# Editing a minibinder against a DUF3168 protein

The target was a DUF3168 domain-containing protein from Enterobacterales.

Target sequence: MILEAFTKYLESKGVGKIGKDLFCHYMPPKIPRGYLVMSPSDGIKIDSELKGYYQDIFPFMIRAESIGKVNQLSNVVMEHLSVRDIEINGVYFNLIQVITLPTIYPQNDGGSFEAGVVIEFSCYLK

Starting minibinder: GEVPIFNMMKALRQVAKESKDDKFVQLAESLLNLAKEIVKEAKSEEEADRTMNEVLEDYRQGMPDFYRSLMKMYRRVN

The predicted pose of the binder on its target:
Amino acid sequence: MILEAFTKYLESKGVGKIGKDLFCHYMPPKIPRGYLVMSPSDGIKIDSELKGYYQDIFPFMIRAESIGKVNQLSNVVMEHLSVRDIEINGVYFNLIQVITLPTIYPQNDGGSFEAGVVIEFSCYLK
Amino acid sequence: GEVPIFNMMKALRQVAKESKDDKFVQLAESLLNLAKEIVKEAKSEEEADRTMNEVLEDYRQGMPDFYRSLMKMYRRVN
């Protein structure tokens, strides 16, 4: 719900098309270029005091055929990863904010390069 | 390949139609769109089937719960 709503938001902004170069939860290794949005590995935390309110992170990955292309895609996409007061599919995000610069990882076994970015969010489910 | 791509696309469409699980639906939508790109770029149906089965193997290894649920649907509609 929360991650899926954010992924739909990114598609609506022209970041990518789901299933072509924008993925949620899983991006097959043979896809050479695109973006992957994930939930935290331990799941999104629940606040026992503030029911319906969530604050956590989305790990975000950028994949491309070269370091130069990863840098180009990073520069383009970063402006869309920070936004306030949006509502998508019943999820009201009062804040979505990039909190790291892109970290480029070594070339993967498929020959692609990847960069990681951490996005912080807070939202209410309606 | 082992699974005809068009039979898999049929199963993927049915997941999107029936399931109330947002994660299962969005994974199926993503894979359906990927399957459409495979059909568009392939030189033959045999090549499309082969490429799709390579992708399905990726999902079997990387998303085993999704793959298992998808194959249940596949067997049900085919």

All structures and binding effects described here were predicted by computer, not measured in a laboratory.

## Helix 2 and the target's Met1 to Tyr26

The first mutant had valine in place of Leu27, a residue on the binder's helix 2 that only grazed the target's Cys24, His25 and Tyr26. It ranked worse than the starting sequence, which remained the working design. No bound arrangement could be modelled reliably, so contacts cannot explain the result. Valine's poorer fit in helices may have contributed.

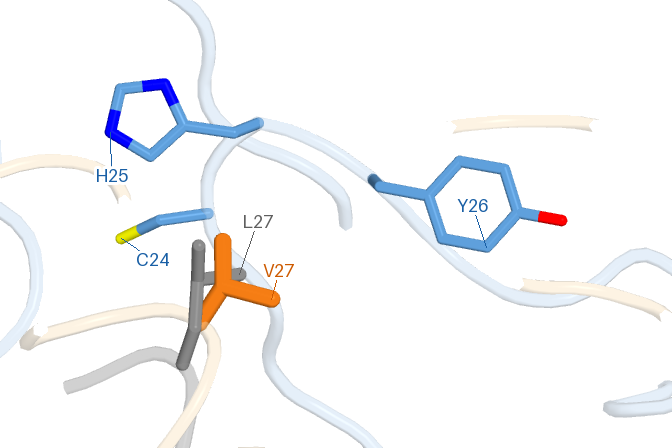
Valine in place of Leu27 near target Cys24, His25 and Tyr26, with the old side chain gray, the new one orange and the target's residues blue. Throughout, dashed lines are the polar contacts of just the one model drawn; the discussion ignores those that don't recur across predictions.

Next came leucine in place of Asp22, also on helix 2, where the aspartate lightly brushed the target's Met1 and Glu4. Predicted binding was essentially unchanged, and the edit was not kept. The leucine rested against Met1, but this greasy contact apparently added little.

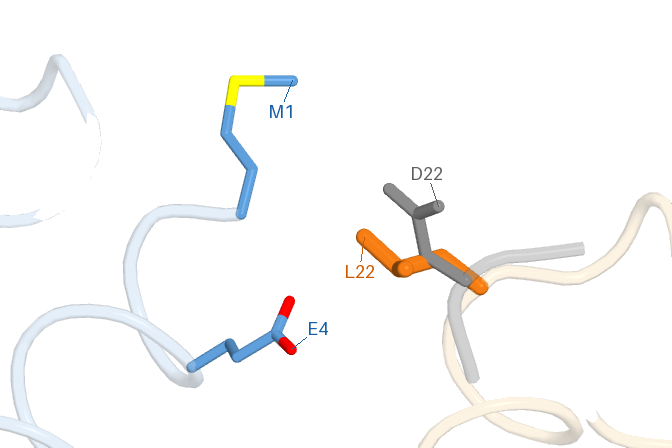
Leucine in place of Asp22 near target Met1 and Glu4, with the old binder laid onto the new pose.

## Helix 3 and the target's Lys30 loop

On helix 3, phenylalanine was tried in place of Asp58. The aspartate lay against the target's Pro28 and Pro29, formed a salt bridge with its Lys30, and used its own backbone to hydrogen-bond to target Tyr26. This edit was predicted to be very damaging and was dropped. The mutant had no dependable pose, though a bulky, uncharged ring could not have preserved the salt bridge.

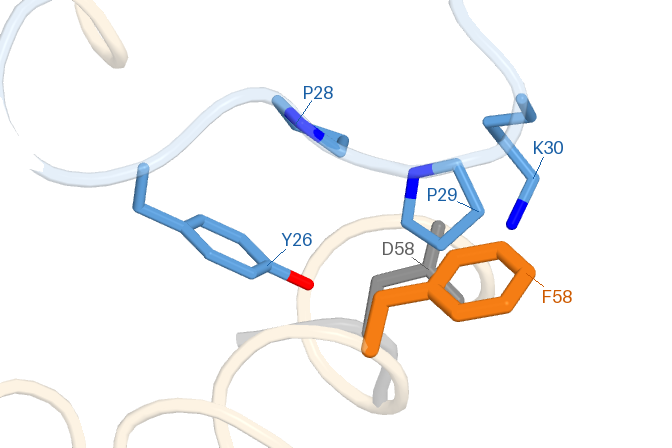
Phenylalanine in place of Asp58, laid onto the earlier design's pose beside target Tyr26, Pro28, Pro29 and Lys30.

One helical turn away, glutamine went in place of Glu54, which touched target Lys30 and made a backbone hydrogen bond to it. Predicted binding was reduced, so the glutamate stayed. The mutant's placement was uncertain, but removing a negative charge near that lysine is a plausible cause.

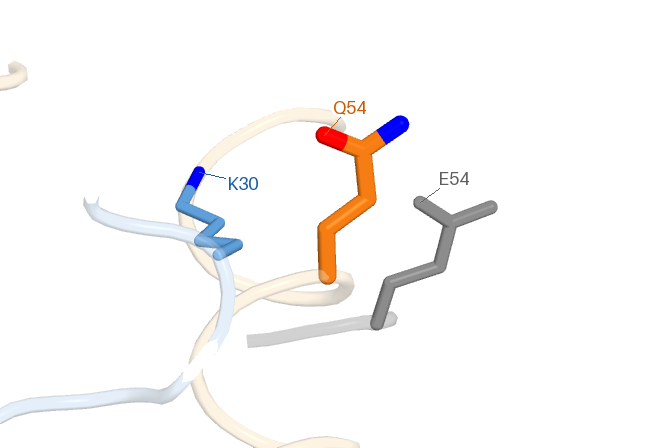
Glutamine in place of Glu54 beside target Lys30.

## Helix 2 and the target's Ile18 and Cys24

Another mutant carried glutamine in place of Ser30, midway along helix 2, where the serine scarcely reached the target's Ile18, Gly19 and Phe23. It ranked far better and became the working design. The glutamine nestled against target Ile18, Phe23 and Cys24 and hydrogen-bonded to the backbone of Cys24 and Tyr26. Elsewhere, binder Gln26 gained contact with target His25, and binder Asp58 bonded to the backbone of target Lys30. Glutamine probably suited the site because it was long enough to cross the gap, with an amide that can both donate and accept hydrogen bonds.

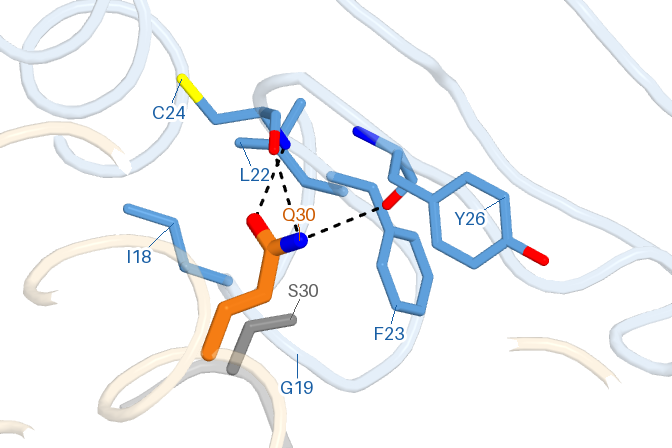
Glutamine in place of Ser30 among target Ile18, Gly19, Leu22, Phe23, Cys24 and Tyr26.

Phenylalanine was then put in place of Gln26, a turn earlier on helix 2, which touched the target's Glu4, Cys24 and His25. Predicted binding improved, and the edit joined Gln30 in the working design. The ring kept Glu4 and Cys24, left His25, and reached target Thr7, Lys8 and Ile18. Covering more nonpolar surface likely outweighed the loss of binder Asp58's newly gained hydrogen bond.

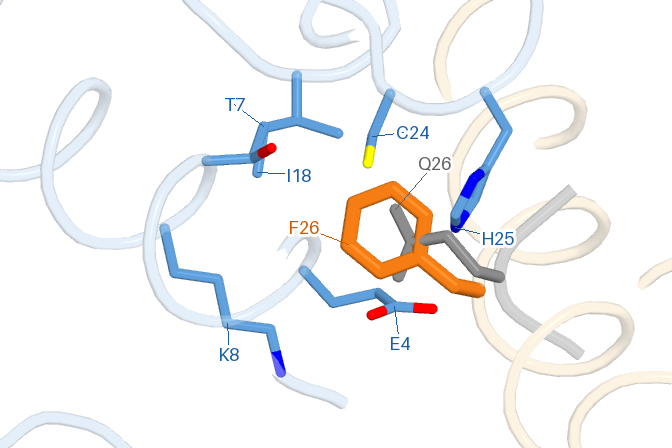
Phenylalanine in place of Gln26 among target Glu4, Thr7, Lys8, Ile18, Cys24 and His25.

## The Lys30 loop and the rim of the interface

Isoleucine in place of Asp58 changed the helix 3 residue that paired with target Lys30. This mutant ranked far worse than the working design. Isoleucine kept the backbone hydrogen bond to target Tyr26 and touched Pro28, Pro29 and Lys30, but the salt bridge was gone, as was binder Val55's contact with the lysine. Together with the phenylalanine result, this suggested that position 58 favored a small, acidic side chain over a hydrophobic one.

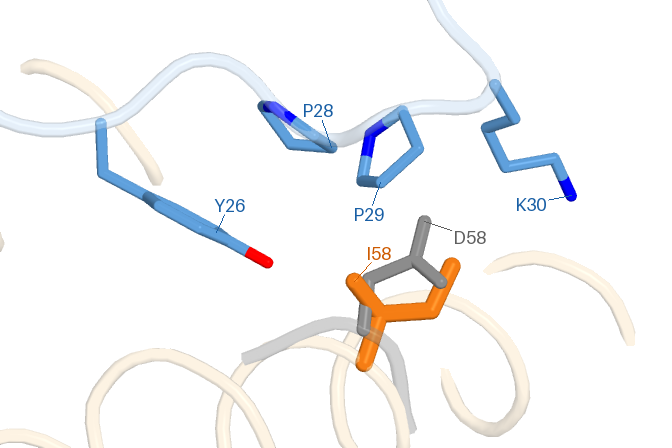
Isoleucine in place of Asp58 beside target Tyr26, Pro28, Pro29 and Lys30.

On helix 4, leucine went in place of Val77, which had no consistent contact with the target. The edit was predicted to be harmless but was not carried forward. Leucine did not engage the target either, which probably explains the indifference.

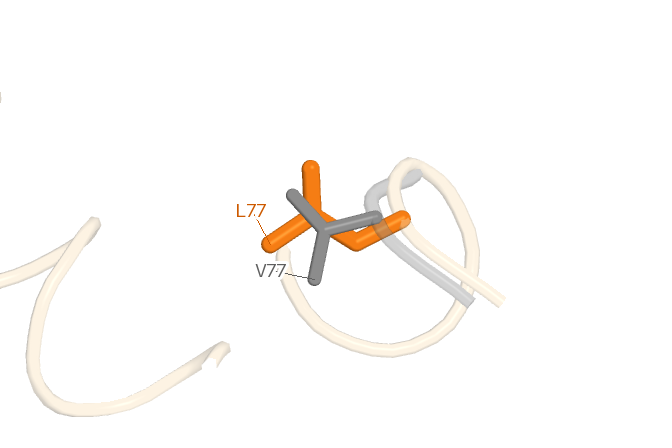
Leucine in place of Val77, with no target residue close enough to be drawn.

Tryptophan in place of Asp22 put a large ring where the binder had just skimmed target Met1. The mutant ranked about the same, and the aspartate stayed. Like leucine before it, tryptophan leaned on Met1, again suggesting that this contact was worth little.

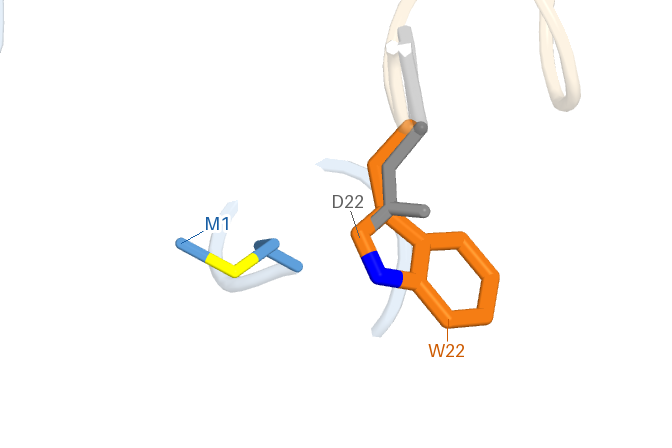
Tryptophan in place of Asp22 beside target Met1.

## The target's Tyr26, Pro28 and Ile31

At the end of helix 3, tyrosine was tried in place of Gly62, which made only glancing contact with target Tyr26. The edit was predicted to destabilize the complex. The new ring met Tyr26, but binder Asp58 lost its hydrogen bond to that residue and its salt bridge, while binder Val55 parted from target Lys30. The added bulk may have shifted the helix against the loop.

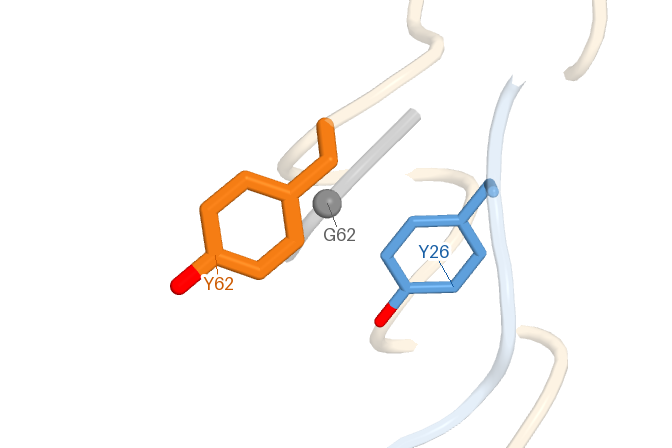
Tyrosine in place of Gly62 beside target Tyr26.

The following mutant had asparagine in place of Leu34, a helix 2 residue that sat against target Ile31. It ranked worse. The asparagine contacted target Gly19 instead, with a hydrogen bond between their backbones, and binder Asn33 stopped resting on that glycine. The new bond apparently did not repay the lost hydrophobic contact.

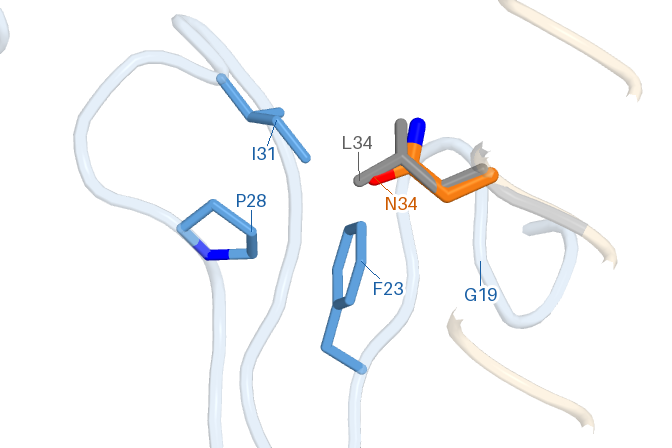
Asparagine in place of Leu34 near target Gly19, Phe23, Pro28 and Ile31.

Tryptophan in place of Val55 enlarged a helix 3 side chain that touched target Lys30. Predicted binding was sharply reduced. Although the tryptophan spread over target Pro28, Lys30 and Ile31, the binder's Asn33, Glu37 and Asp58 lost contact with the target's Gly19, Lys20 and Pro29, respectively. The ring may have acted as a wedge, loosening the fit around it.

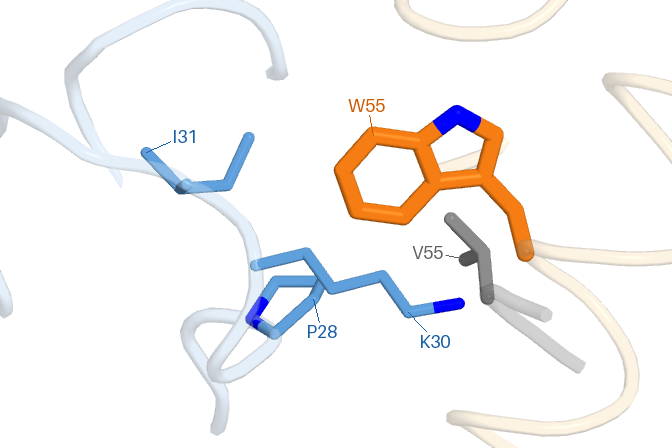
Tryptophan in place of Val55 beside target Pro28, Lys30 and Ile31.

Further along helix 3, methionine went in place of Tyr59, which lay against the target's Tyr26 and Pro28. This was predicted to be very harmful. Methionine reached only Tyr26, and binder Asp58 lost its salt bridge and changed how it bonded to that tyrosine. A rigid aromatic ring probably supported the loop better than a flexible chain. None of these loop-facing edits entered the working design.

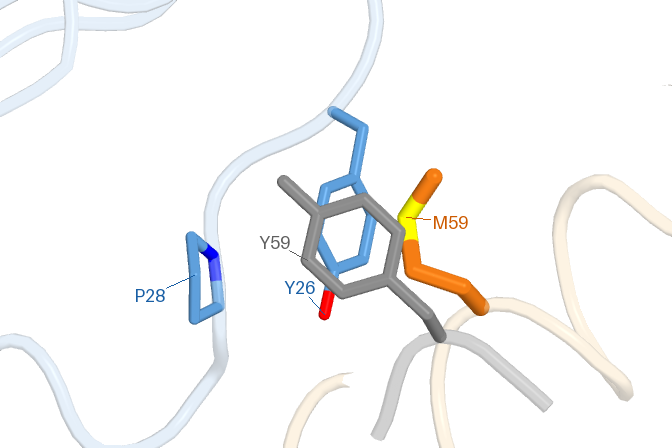
Methionine in place of Tyr59 beside target Tyr26 and Pro28.

## Along the face of helix 2

Leucine was tried in place of Gln30, which touched target Ile18 and Phe23 and hydrogen-bonded to the backbone of Cys24 and Tyr26. The mutant ranked worse and was set aside. Leucine fitted against target Ile18, Gly19 and Phe23, but its side chain could form no hydrogen bonds, and binder Asp58's salt bridge also disappeared. Filling the gap seemed insufficient without a polar tip.

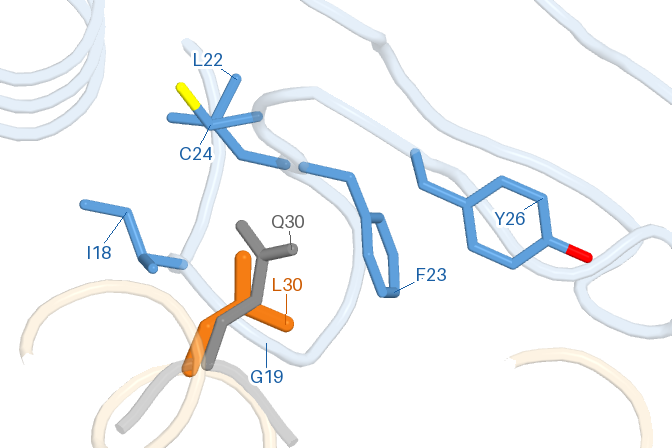
Leucine in place of Gln30 among target Ile18, Gly19, Leu22, Phe23, Cys24 and Tyr26.

Histidine in place of Lys23 altered a binder residue resting on target His25. The edit was predicted to be tolerated, though it was not adopted. Histidine preserved that contact, which may have been enough. Binder Phe26 traded target Thr7 and Ile18 for Met1, and binder Asp58 lost its salt bridge, so that bridge alone probably did not explain the aspartate's importance.

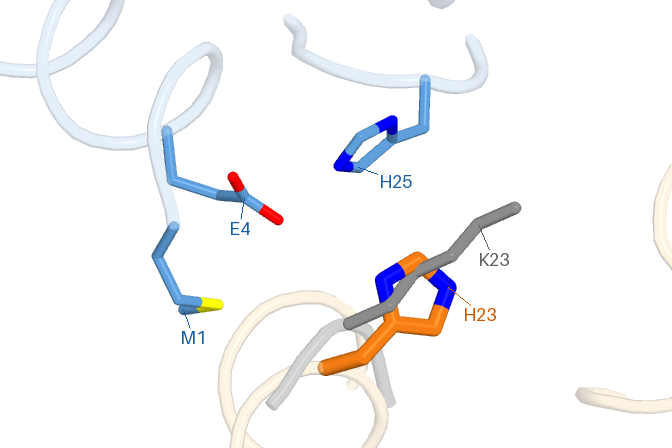
Histidine in place of Lys23 near target Met1, Glu4 and His25.

Serine in place of Gln30 restored the starting residue where glutamine had been bonding to the target's backbone. Predicted binding was reduced, and glutamine was retained. Serine again made only faint contact with target Ile18, Gly19 and Phe23, suggesting that this position needed reach as well as polarity.

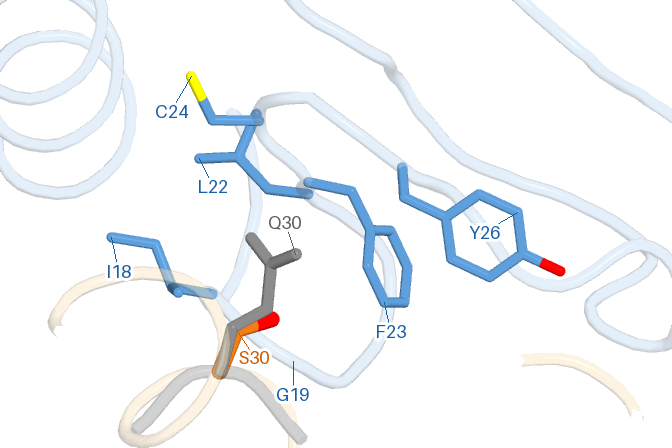
Serine in place of Gln30 among target Ile18, Gly19, Leu22, Phe23, Cys24 and Tyr26.

Tyrosine in place of Phe26 added a hydroxyl to the binder ring that touched target Glu4, Thr7, Lys8, Ile18 and Cys24. This edit was predicted to be damaging and was discarded. The tyrosine left Thr7, Lys8 and Ile18 for target Met1 and His25, and binder Asp58 exchanged its salt bridge for a bond to the backbone of target Lys30. The hydroxyl may have been hard to accommodate where the plain ring had sat.

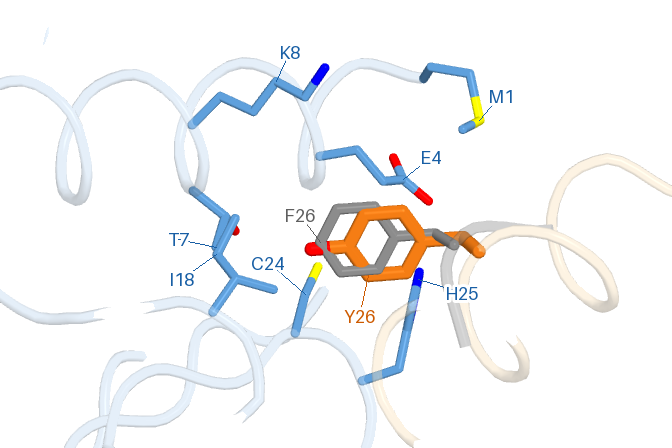
Tyrosine in place of Phe26 among target Met1, Glu4, Thr7, Lys8, Ile18, Cys24 and His25.

Lysine in place of Glu37 reversed the charge of a binder residue lying against target Lys20. The mutant ranked worse. The contact persisted but now brought positive charges together, making repulsion the likely cause.

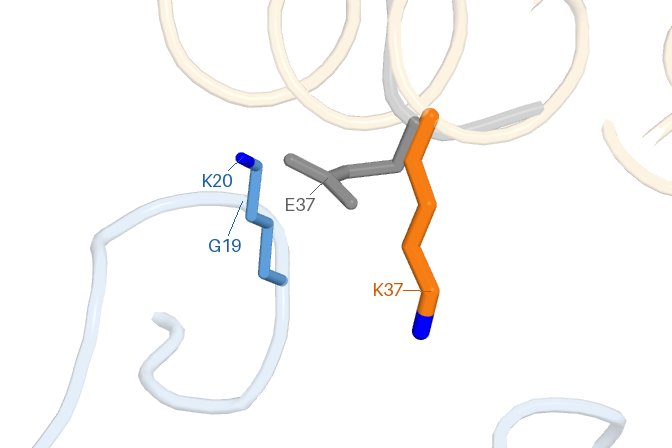
Lysine in place of Glu37 beside target Gly19 and Lys20.

## The whole interface

The best design carried phenylalanine in place of Gln26 and glutamine in place of Ser30. It ranked far better than the start, and its interface was predicted with confidence.

Final sequence: GEVPIFNMMKALRQVAKESKDDKFVFLAEQLLNLAKEIVKEAKSEEEADRTMNEVLEDYRQGMPDFYRSLMKMYRRVN

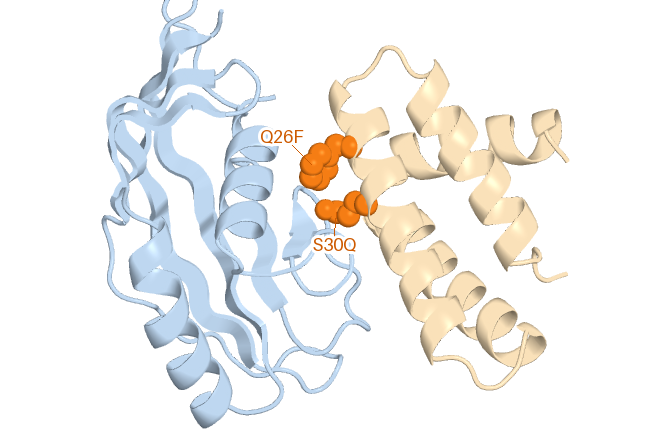
The final complex, with the target pale blue, the binder pale orange and the side chains that differ from the start shown as orange spheres.

On the binder's helix 2, the predictions favored phenylalanine at position 26, covering the target from its Glu4 helix to Ile18 and Cys24. At position 30, they favored a long, polar side chain able to bond to the backbone of target Cys24 and Tyr26. Leucine was preferred at binder positions 27 and 34, and an acid over a base at 37. On helix 3, they favored acidic residues at 54 and 58 near target Lys30, a compact side chain at 55, an aromatic ring at 59 against target Tyr26 and Pro28, and glycine over tyrosine at 62.

The edits tried at binder positions 22, 23 and 77 made little predicted difference. The changes to avoid, according to the predictions, were crowding the target's Tyr26 to Ile31 loop with large new rings, removing the acids near its Lys30, and placing a positive charge at binder position 37, opposite target Lys20.